# Fitting a minibinder to a mixed charged and nonpolar site on a NadR/Ttd14 AAA domain

This site asks a binder to satisfy two kinds of chemistry at once. Aromatic and aliphatic side chains offer surface to bury, but they lie among arginines, glutamates and a glycine-rich loop, whose polar groups are costly to strip of water. The target is a NadR/Ttd14 AAA domain-containing protein from Cronobacter, possibly just one domain of it, and the binder has 65 residues.

Target sequence: MTSTARKIVITGGPGGGKSTLLHILARAGWNTSPETGRAIIQEQMRTGGVALPWEDKAAFAALMFSREKHAWHAADAIDNVVFFDRGIPDIVGYLTLCELSVPEALHQAAMRLRYASTVFIAPPWEAIFTQDAERRQTFDEAVRTFEVMKRVYTRYGYQLAELPFTTPQARADWILAQTALIRPRQ

Starting binder: SMTPEEIYERMQSGDFYADEMQELLSELDNLSEEEQEEFPEEYGVETVSDLYDKAMFGKLKEKPN

This is the structural model for those sequences.
């Protein structure tokens, strides 16, 4: 299996169950690469930095890009599959959602630093979102994010496989079957 | 400081100014390791992740000029 084929992306909008799925894969012993935004928010808040989504979205995206490039290269040292909680094209999607320009360096990295050709995507799951107005707005945001991420990954030549609407454990089993992977030894 | 239950209940409102979001995320970060482990298990890993996703992808309230 090539180094590129060992880097498997899971993407999607908020509230689609992606984080729970990645958590299950990690607890089962698979290598995972975390999404970068959470750690950046924590570090910027701790240090008084301004590279936060509510302060400077472009600076925040630049830090995500820097860390995601590092994570992509670091996965080359791992002699097994690495499940990526989002990838470099997600940062293109983030900037697109923010109505900000995509820097040429980011576009070039999205073209050159490749992941496995099938990208898994968590669709929005209406049954999870409540019926009140605040939850409806959150669901609409999740749908927008899902659609943008799907468009961006398609633009960069990936084929997307939508996660089934089922339990988190069944989703994990389904991904492993789709990728013909053998569970890691305990 | 806020308890894990108070953080969870505040997250359910879903309607924040940026300073409110920053305060809530700071309260989440102040939880002890044991509280953080119980918080994700009790309220789910996805619930904590959803708060960060709202901060990243969601629209926060804008204060009037």
């Amino acid at each position: 299996m090539t180094s590129t084929a060992r880097k498997i992306v899971i993407t999607g909008g908020p509230g689609g169950g992606k984080s729970t799925l990645l958590h299950i894969l990690a607890r089962a012993g698979w290598n995972t690469s975390p999404e970068t935004g959470r750690a950046i928010i924590q570090e910027q808040m701790r240090t008084g930095g301004v590279a936060l989504p509510w302060e400077d979205k472009a600076a925040f995206a630049a830090l995500m890009f820097s860390r995601e490039k590092h994570a992509w290269h670091a996965a080359d040292a791992i002699d097994n599959v690495v499940f990526f909680d989002r990838g470099i094209p997600d940062i293109v999607g983030y900037l697109t959602l923010c109505e900000l320009s995509v820097p040429e360096a980011l576009h070039q990295a999205a073209m050159r630093l490749r992941y496995a050709s099938t990208v898994f995507i968590a669709p929005p799951w209406e049954a999870i979102f409540t019926q009140d107005a605040e939850r409806r707005q959150t669901f609409d945001e999740a749908v927008r994010t899902f659609e943008v991420m799907k468009r961006v990954y398609t633009r960069y030549g990936y084929q997307l496989a939508e996660l089934p609407f089922t339990t988190p454990q069944a989703r994990a089993d389904w991904i492993l079957a789709q990728t013909a992977l053998i569970r890691p030894r305990q | 400081s806020m308890t894990p239950e108070e953080i969870y209940e505040r997250m359910q409102s879903g309607d924040f100014y940026a300073d409110e979001m920053q305060e809530l995320l700071s309260e989440l970060d102040n939880l002890s390791e044991e509280e953080q482990e119980e918080f994700p298990e009790e309220y789910g890993v996805e619930t904590v992740s959803d708060l960060y996703d709202k901060a990243m992808f969601g629209k926060l309230k804008e204060k009037p000029n």

Nothing here is measured in a lab: a prediction model supplies every structure and judges every effect. Each design is compared with the parent sequence, the best one up to that point.

## E46->Y and Y52->R

With E46->Y and Y52->R, the modelled interaction gets weaker. Binder loop residue E46 hydrogen-bonds to the backbone of target G17, S19 and T20, whereas tyrosine only rests against target G15 and I128. In helix 4, binder Y52 lies across target R38, I41 and Q42; arginine keeps only R38, a like charge. Either change could be responsible.

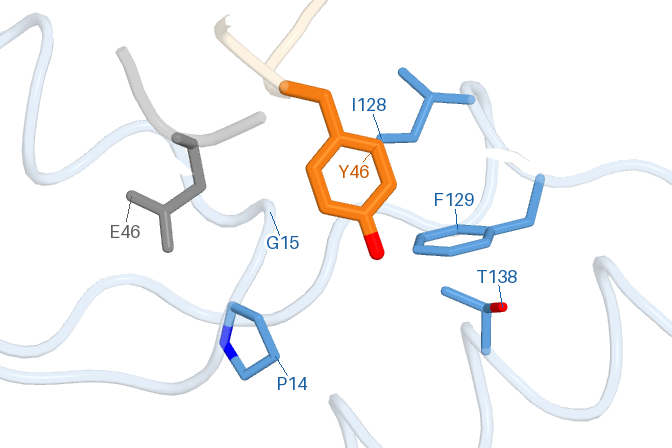
E46->Y near target P14, G15 and I128, with the old binder laid onto the new pose, the old side chain gray, the new one orange and target residues blue. Here and below, any dashes link polar atoms that lie close in one sampled model; the text follows the consensus of the predictions, so the two can differ.

## Q12->E and F57->K

Q12->E with F57->K brings a large predicted loss, and the model finds no reliable placement. In the parent sequence, Q12 in helix 1 hydrogen-bonds to target R135, and F57 in helix 4 nestles among target R86, Y94, L97, T145 and M149. Burying lysine in that largely nonpolar pocket is the likelier problem.

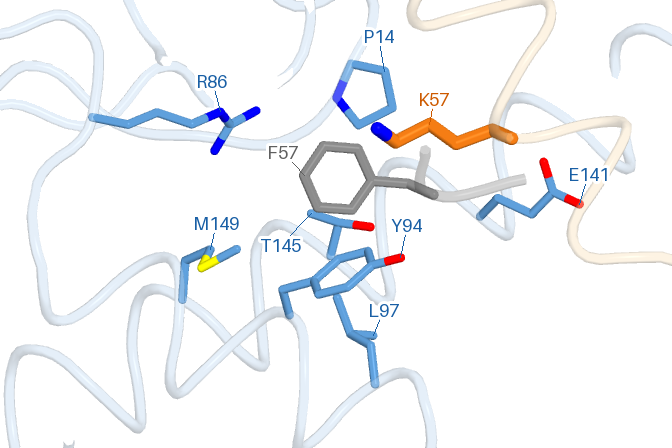
F57->K among target R86, Y94, L97 and M149, with the variant laid onto the earlier design's pose.

## S13->T, L25->G, V45->A and D50->Q

Combining S13->T, L25->G, V45->A and D50->Q makes the design far less likely to bind, by the model. Glycine removes the binder's L25 side chain from target M45 and W54, and may loosen helix 2. Binder A45 keeps target H23 but loses S19, and Q50 drops the hydrogen bond to target G15. Binder position 13 stays peripheral. The losses may well add up.

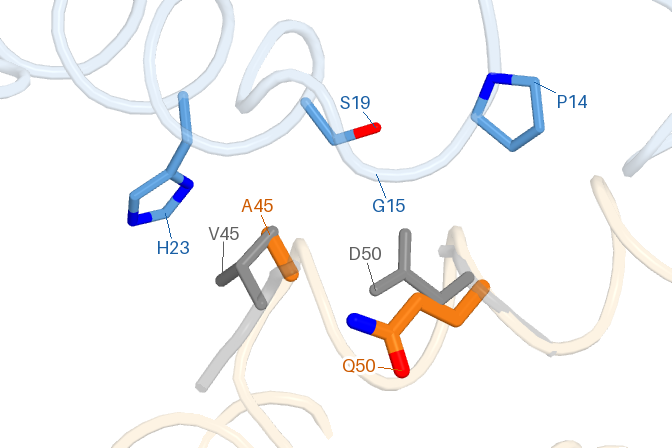
V45->A and D50->Q near target P14, G15, S19 and H23.

## S13->A, M21->Q, L25->F and A55->L

The predicted effect of S13->A, M21->Q, L25->F and A55->L is negative. Binder F25 reaches further than leucine, adding target R38, I41 and Q42, and Q21 still meets target W54. But the pose shifts, and binder L55 lacks alanine's contact with W54. The bulkier side chains may be prying the binder from its seat.

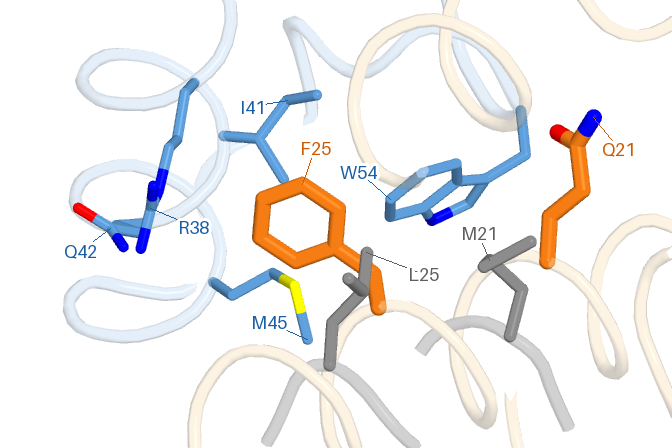
L25->F and M21->Q beside target R38, I41, Q42, M45 and W54.

## E46->D and V48->P

E46->D with V48->P is predicted to bind better. The shorter binder D46 gives up glutamate's hydrogen bonds and simply touches target G15, while P48 makes no lasting contact. Elsewhere, target R38 gains a salt bridge from binder D29 and a hydrogen bond from binder Q36. Proline near the start of helix 4 may favor this seating, though the two changes cannot be separated. Both enter the parent sequence.

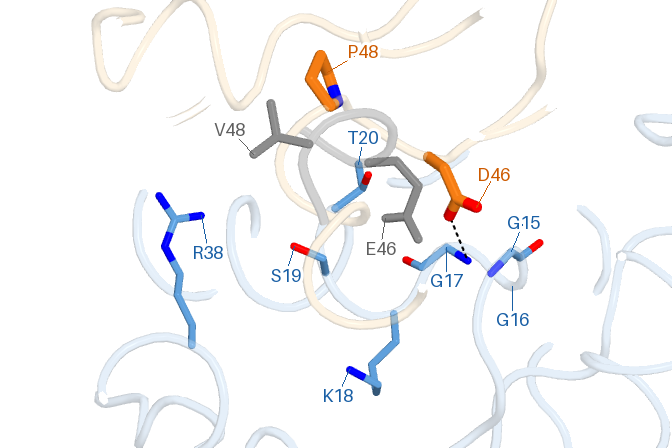
E46->D and V48->P near the target's G15 to T20 stretch and R38.

## T47->Q and D53->Y

After T47->Q and D53->Y, the modelled interaction gets much weaker. Both helix 4 residues gain hydrogen bonds, binder Q47 to target T20 and Y53 to target T145. However, tyrosine forfeits the salt bridges that binder D53 makes with target K18 and R86, and binder F57 loses touch with R86. Leaving those positive charges unpaired probably outweighs the additions.

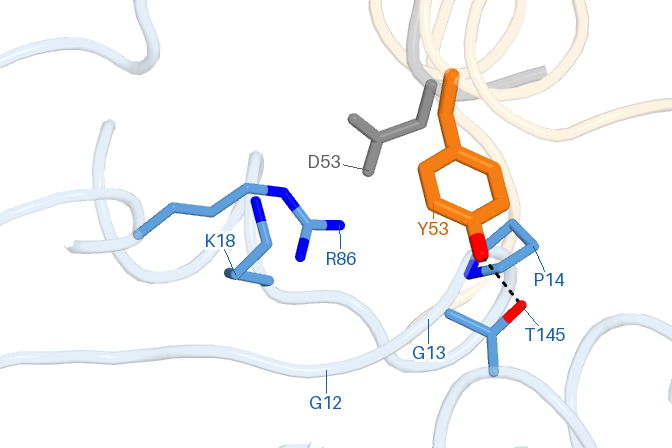
D53->Y among target P14, K18, R86 and T145.

## Q22->W, D46->S, D53->E and M56->L

A large predicted loss follows Q22->W, D46->S, D53->E and M56->L, with no trustworthy pose to inspect. All four alter binder residues that touch the target: Q22 at M45 and W54, D46 at G15, D53 at K18 and R86, and M56 at G37, F60 and M64. Even conservative changes alter reach and shape, but no single culprit emerges.

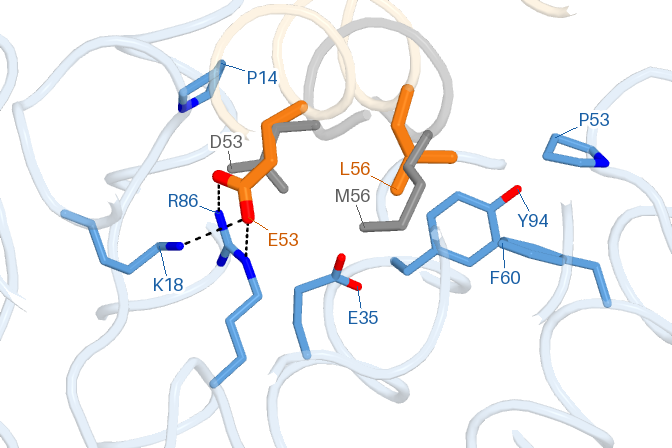
M56->L and D53->E near target K18, F60 and R86.

## F16->Y and K54->L

F16->Y and K54->L leave predicted binding about the same. Binder loop position 16 has no stable target contact with either ring. Binder position 54 trades a hydrogen bond to target T138 for nonpolar contact with target P14, apparently an even exchange. Neither change is kept.

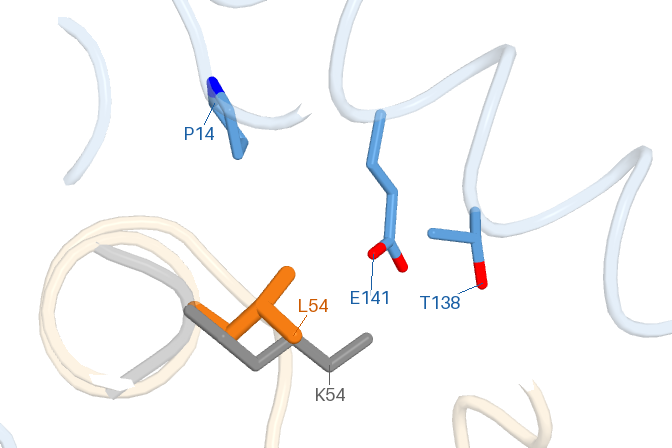
K54->L near target P14, T138 and E141.

## S13->E

On its own, S13->E has a neutral predicted effect. Binder position 13 only grazes target E134 before and after, so the added negative charge probably stays in water. The parent sequence is unchanged.

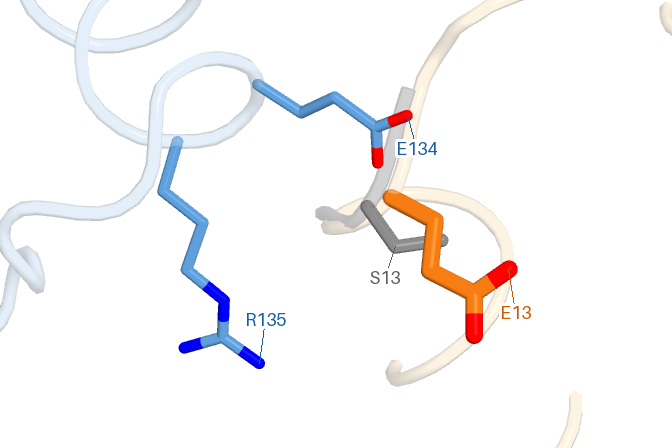
S13->E beside target E134 and R135.

## Q22->T and K54->N

The design with Q22->T and K54->N is predicted to bind far worse. Binder T22 keeps target M45 but no longer reaches W54, and β-branched threonine suits a helix poorly. Binder N54 loses the hydrogen bond to target T138 without leucine's packing against P14 in return. Both could contribute.

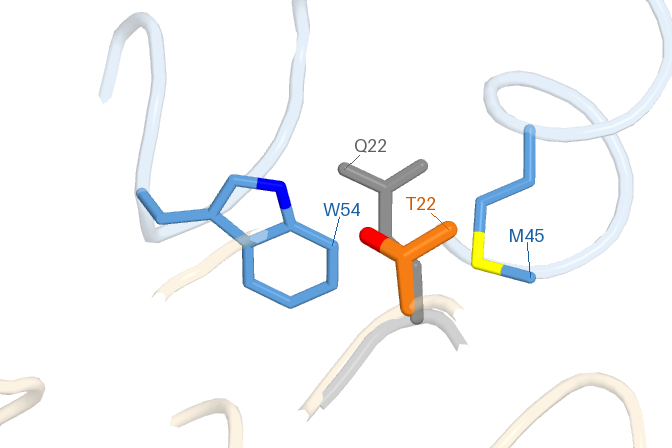
Q22->T beside target M45 and W54.

## T47->V

T47->V yields a predicted gain. Binder T47 only brushes target S19 and T20, and valine, similar in shape but lacking the hydroxyl, makes no persistent contact. The pose shifts, and binder D46 gains a hydrogen bond to target S19, so the benefit seems indirect. V47 joins the parent sequence.

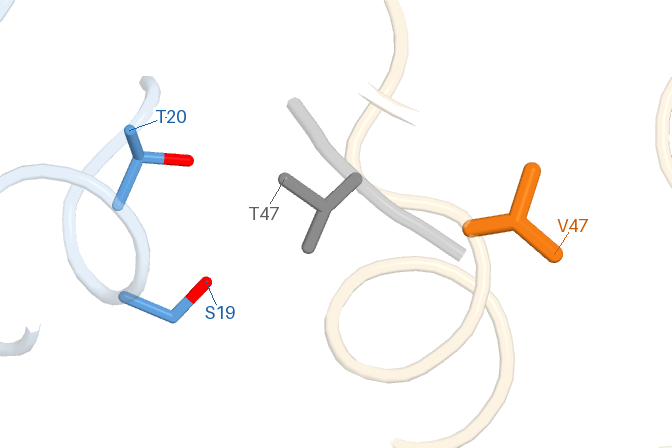
T47->V near target S19 and T20.

## Q22->R

With Q22->R alone, the binder is less likely to bind, by the model. Binder Q22 both lies against target W54 and hydrogen-bonds to it. Arginine keeps target M45 but leaves W54 for a salt bridge with target E55, and binder D46 loses its bond to target S19. In this background, the ion pair seems not to repay those losses.

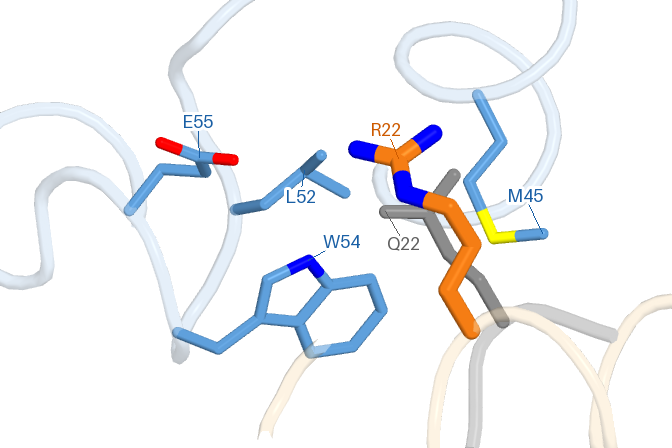
Q22->R among target M45, W54 and E55.

## P48->S

The predicted effect of P48->S is negative. Serine hydrogen-bonds to target R38, which proline hardly reaches, and binder D50 regains its bond to target G15. These contacts do not explain the result; proline's rigidity early in helix 4 may be what matters.

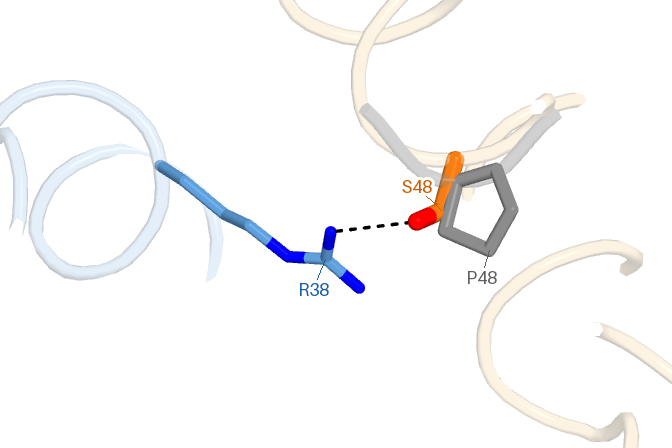
P48->S beside target R38.

## Y52->A and F57->I

Y52->A with F57->I makes the modelled interaction much weaker. Binder A52 retains target R38 but loses I41 and Q42. Binder I57 keeps target Y94 and T145 but loses R86, L97 and M149. Both replacements are nonpolar, so lost size and shape are the likely cause, though neither is tested alone.

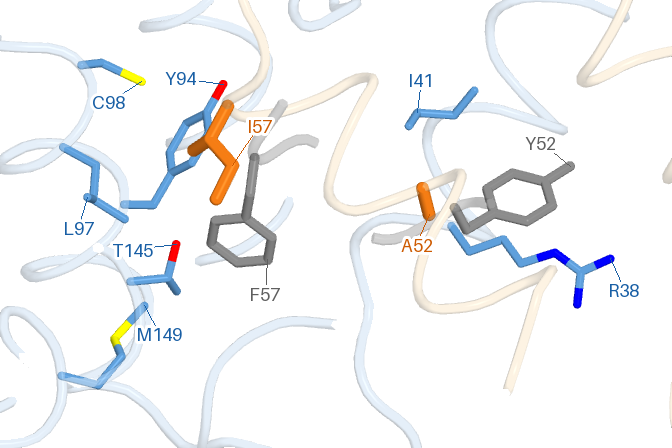
F57->I and Y52->A near target R38, I41, Y94, L97 and M149.

## E5->Q, S13->E, Q22->R and E38->A

Together, E5->Q, S13->E, Q22->R and E38->A give a predicted gain. Binder positions 5 and 38, in helices 1 and 3, make no regular target contact, and position 13 still just skims target E134. Binder R22 touches target M45 and gives up W54. Since Q22->R alone is a predicted loss and S13->E alone was neutral in an earlier parent, context evidently matters, but the contacts do not show how. All four changes are carried forward.

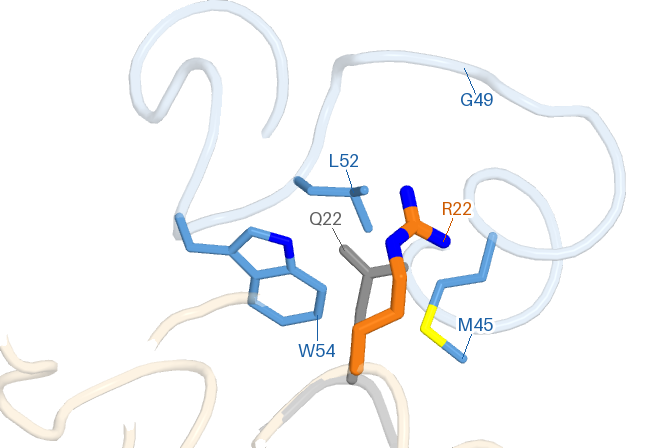
Q22->R near target M45, L52 and W54.

## D50->Q

D50->Q leaves the design about as likely to bind, by the model. Both side chains sit at the fringe of target G15, so this helix 4 charge seems dispensable here. Binder K54 gains a salt bridge with target E141 to no evident benefit, and the parent sequence keeps D50.

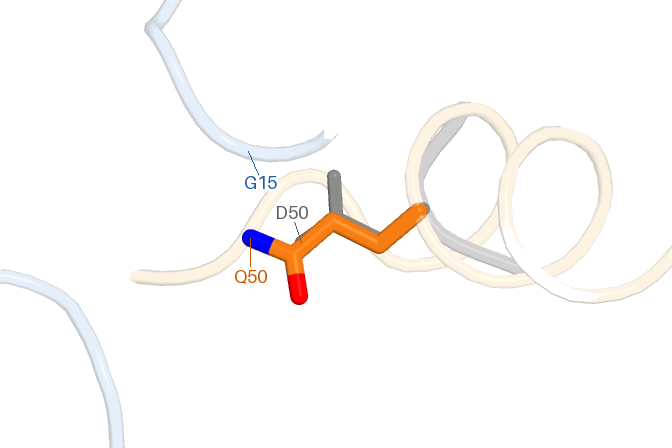
D50->Q beside target G15.

## G14->A, D29->Y, S49->R and M56->E

G14->A, D29->Y, S49->R and M56->E produce a large predicted loss and leave the pose uncertain. In the parent sequence, G14 is marginal, D29 hydrogen-bonds to target Q42, S49 hydrogen-bonds to target S19, and M56 lies against target G37 and F60. Putting a carboxylate against that phenyl ring is a plausible cause, as is replacing two small polar residues with bulky ones.

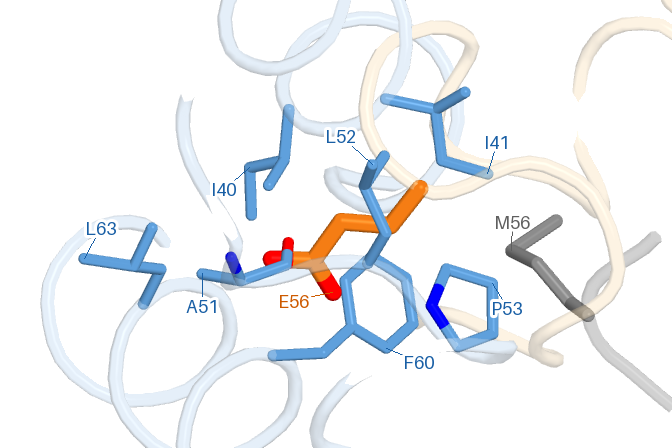
M56->E near target I41, P53 and F60, with the variant laid onto the earlier design's pose.

## What this target wants

The best design carries E5->Q, S13->E, Q22->R, E38->A, E46->D, T47->V and V48->P. It is predicted to bind far better than the starting binder, with a confidently modelled interface.

Final binder: SMTPQEIYERMQEGDFYADEMRELLSELDNLSEEEQEAFPEEYGVDVPSDLYDKAMFGKLKEKPN

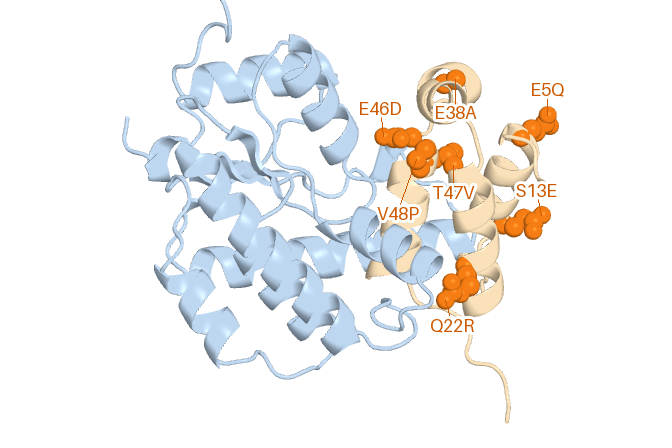
The final complex, with the target pale blue, the binder pale orange and side chains that differ from the start shown as orange spheres.

The predictions favor keeping the large side chains of binder helix 4: aromatic F57 in the pocket around target Y94, L97 and M149, aromatic Y52 across target R38, I41 and Q42, and flexible, nonpolar M56 against target F60. Binder A18, M21, L25, A55 and L60 surround target W54 and appear to suit their present sizes. These preferences rest mostly on combined changes.

At the polar edge, the model favors short binder side chains: D46 and S49 at target S19, D29 at target Q42, and D53 by target P14, where it can pair with K18 and R86. Single changes support valine at binder position 47 and proline at 48, although neither does much at the target surface. Binder positions 13 and 50 look tolerant, while 22 depends on its background.

The predictions argue against placing charge in the nonpolar pockets, shrinking the aromatic anchors, or adding bulk around target W54. They also discourage accepting a change merely because it adds a hydrogen bond or salt bridge, since several designs gain one and are still predicted to bind worse.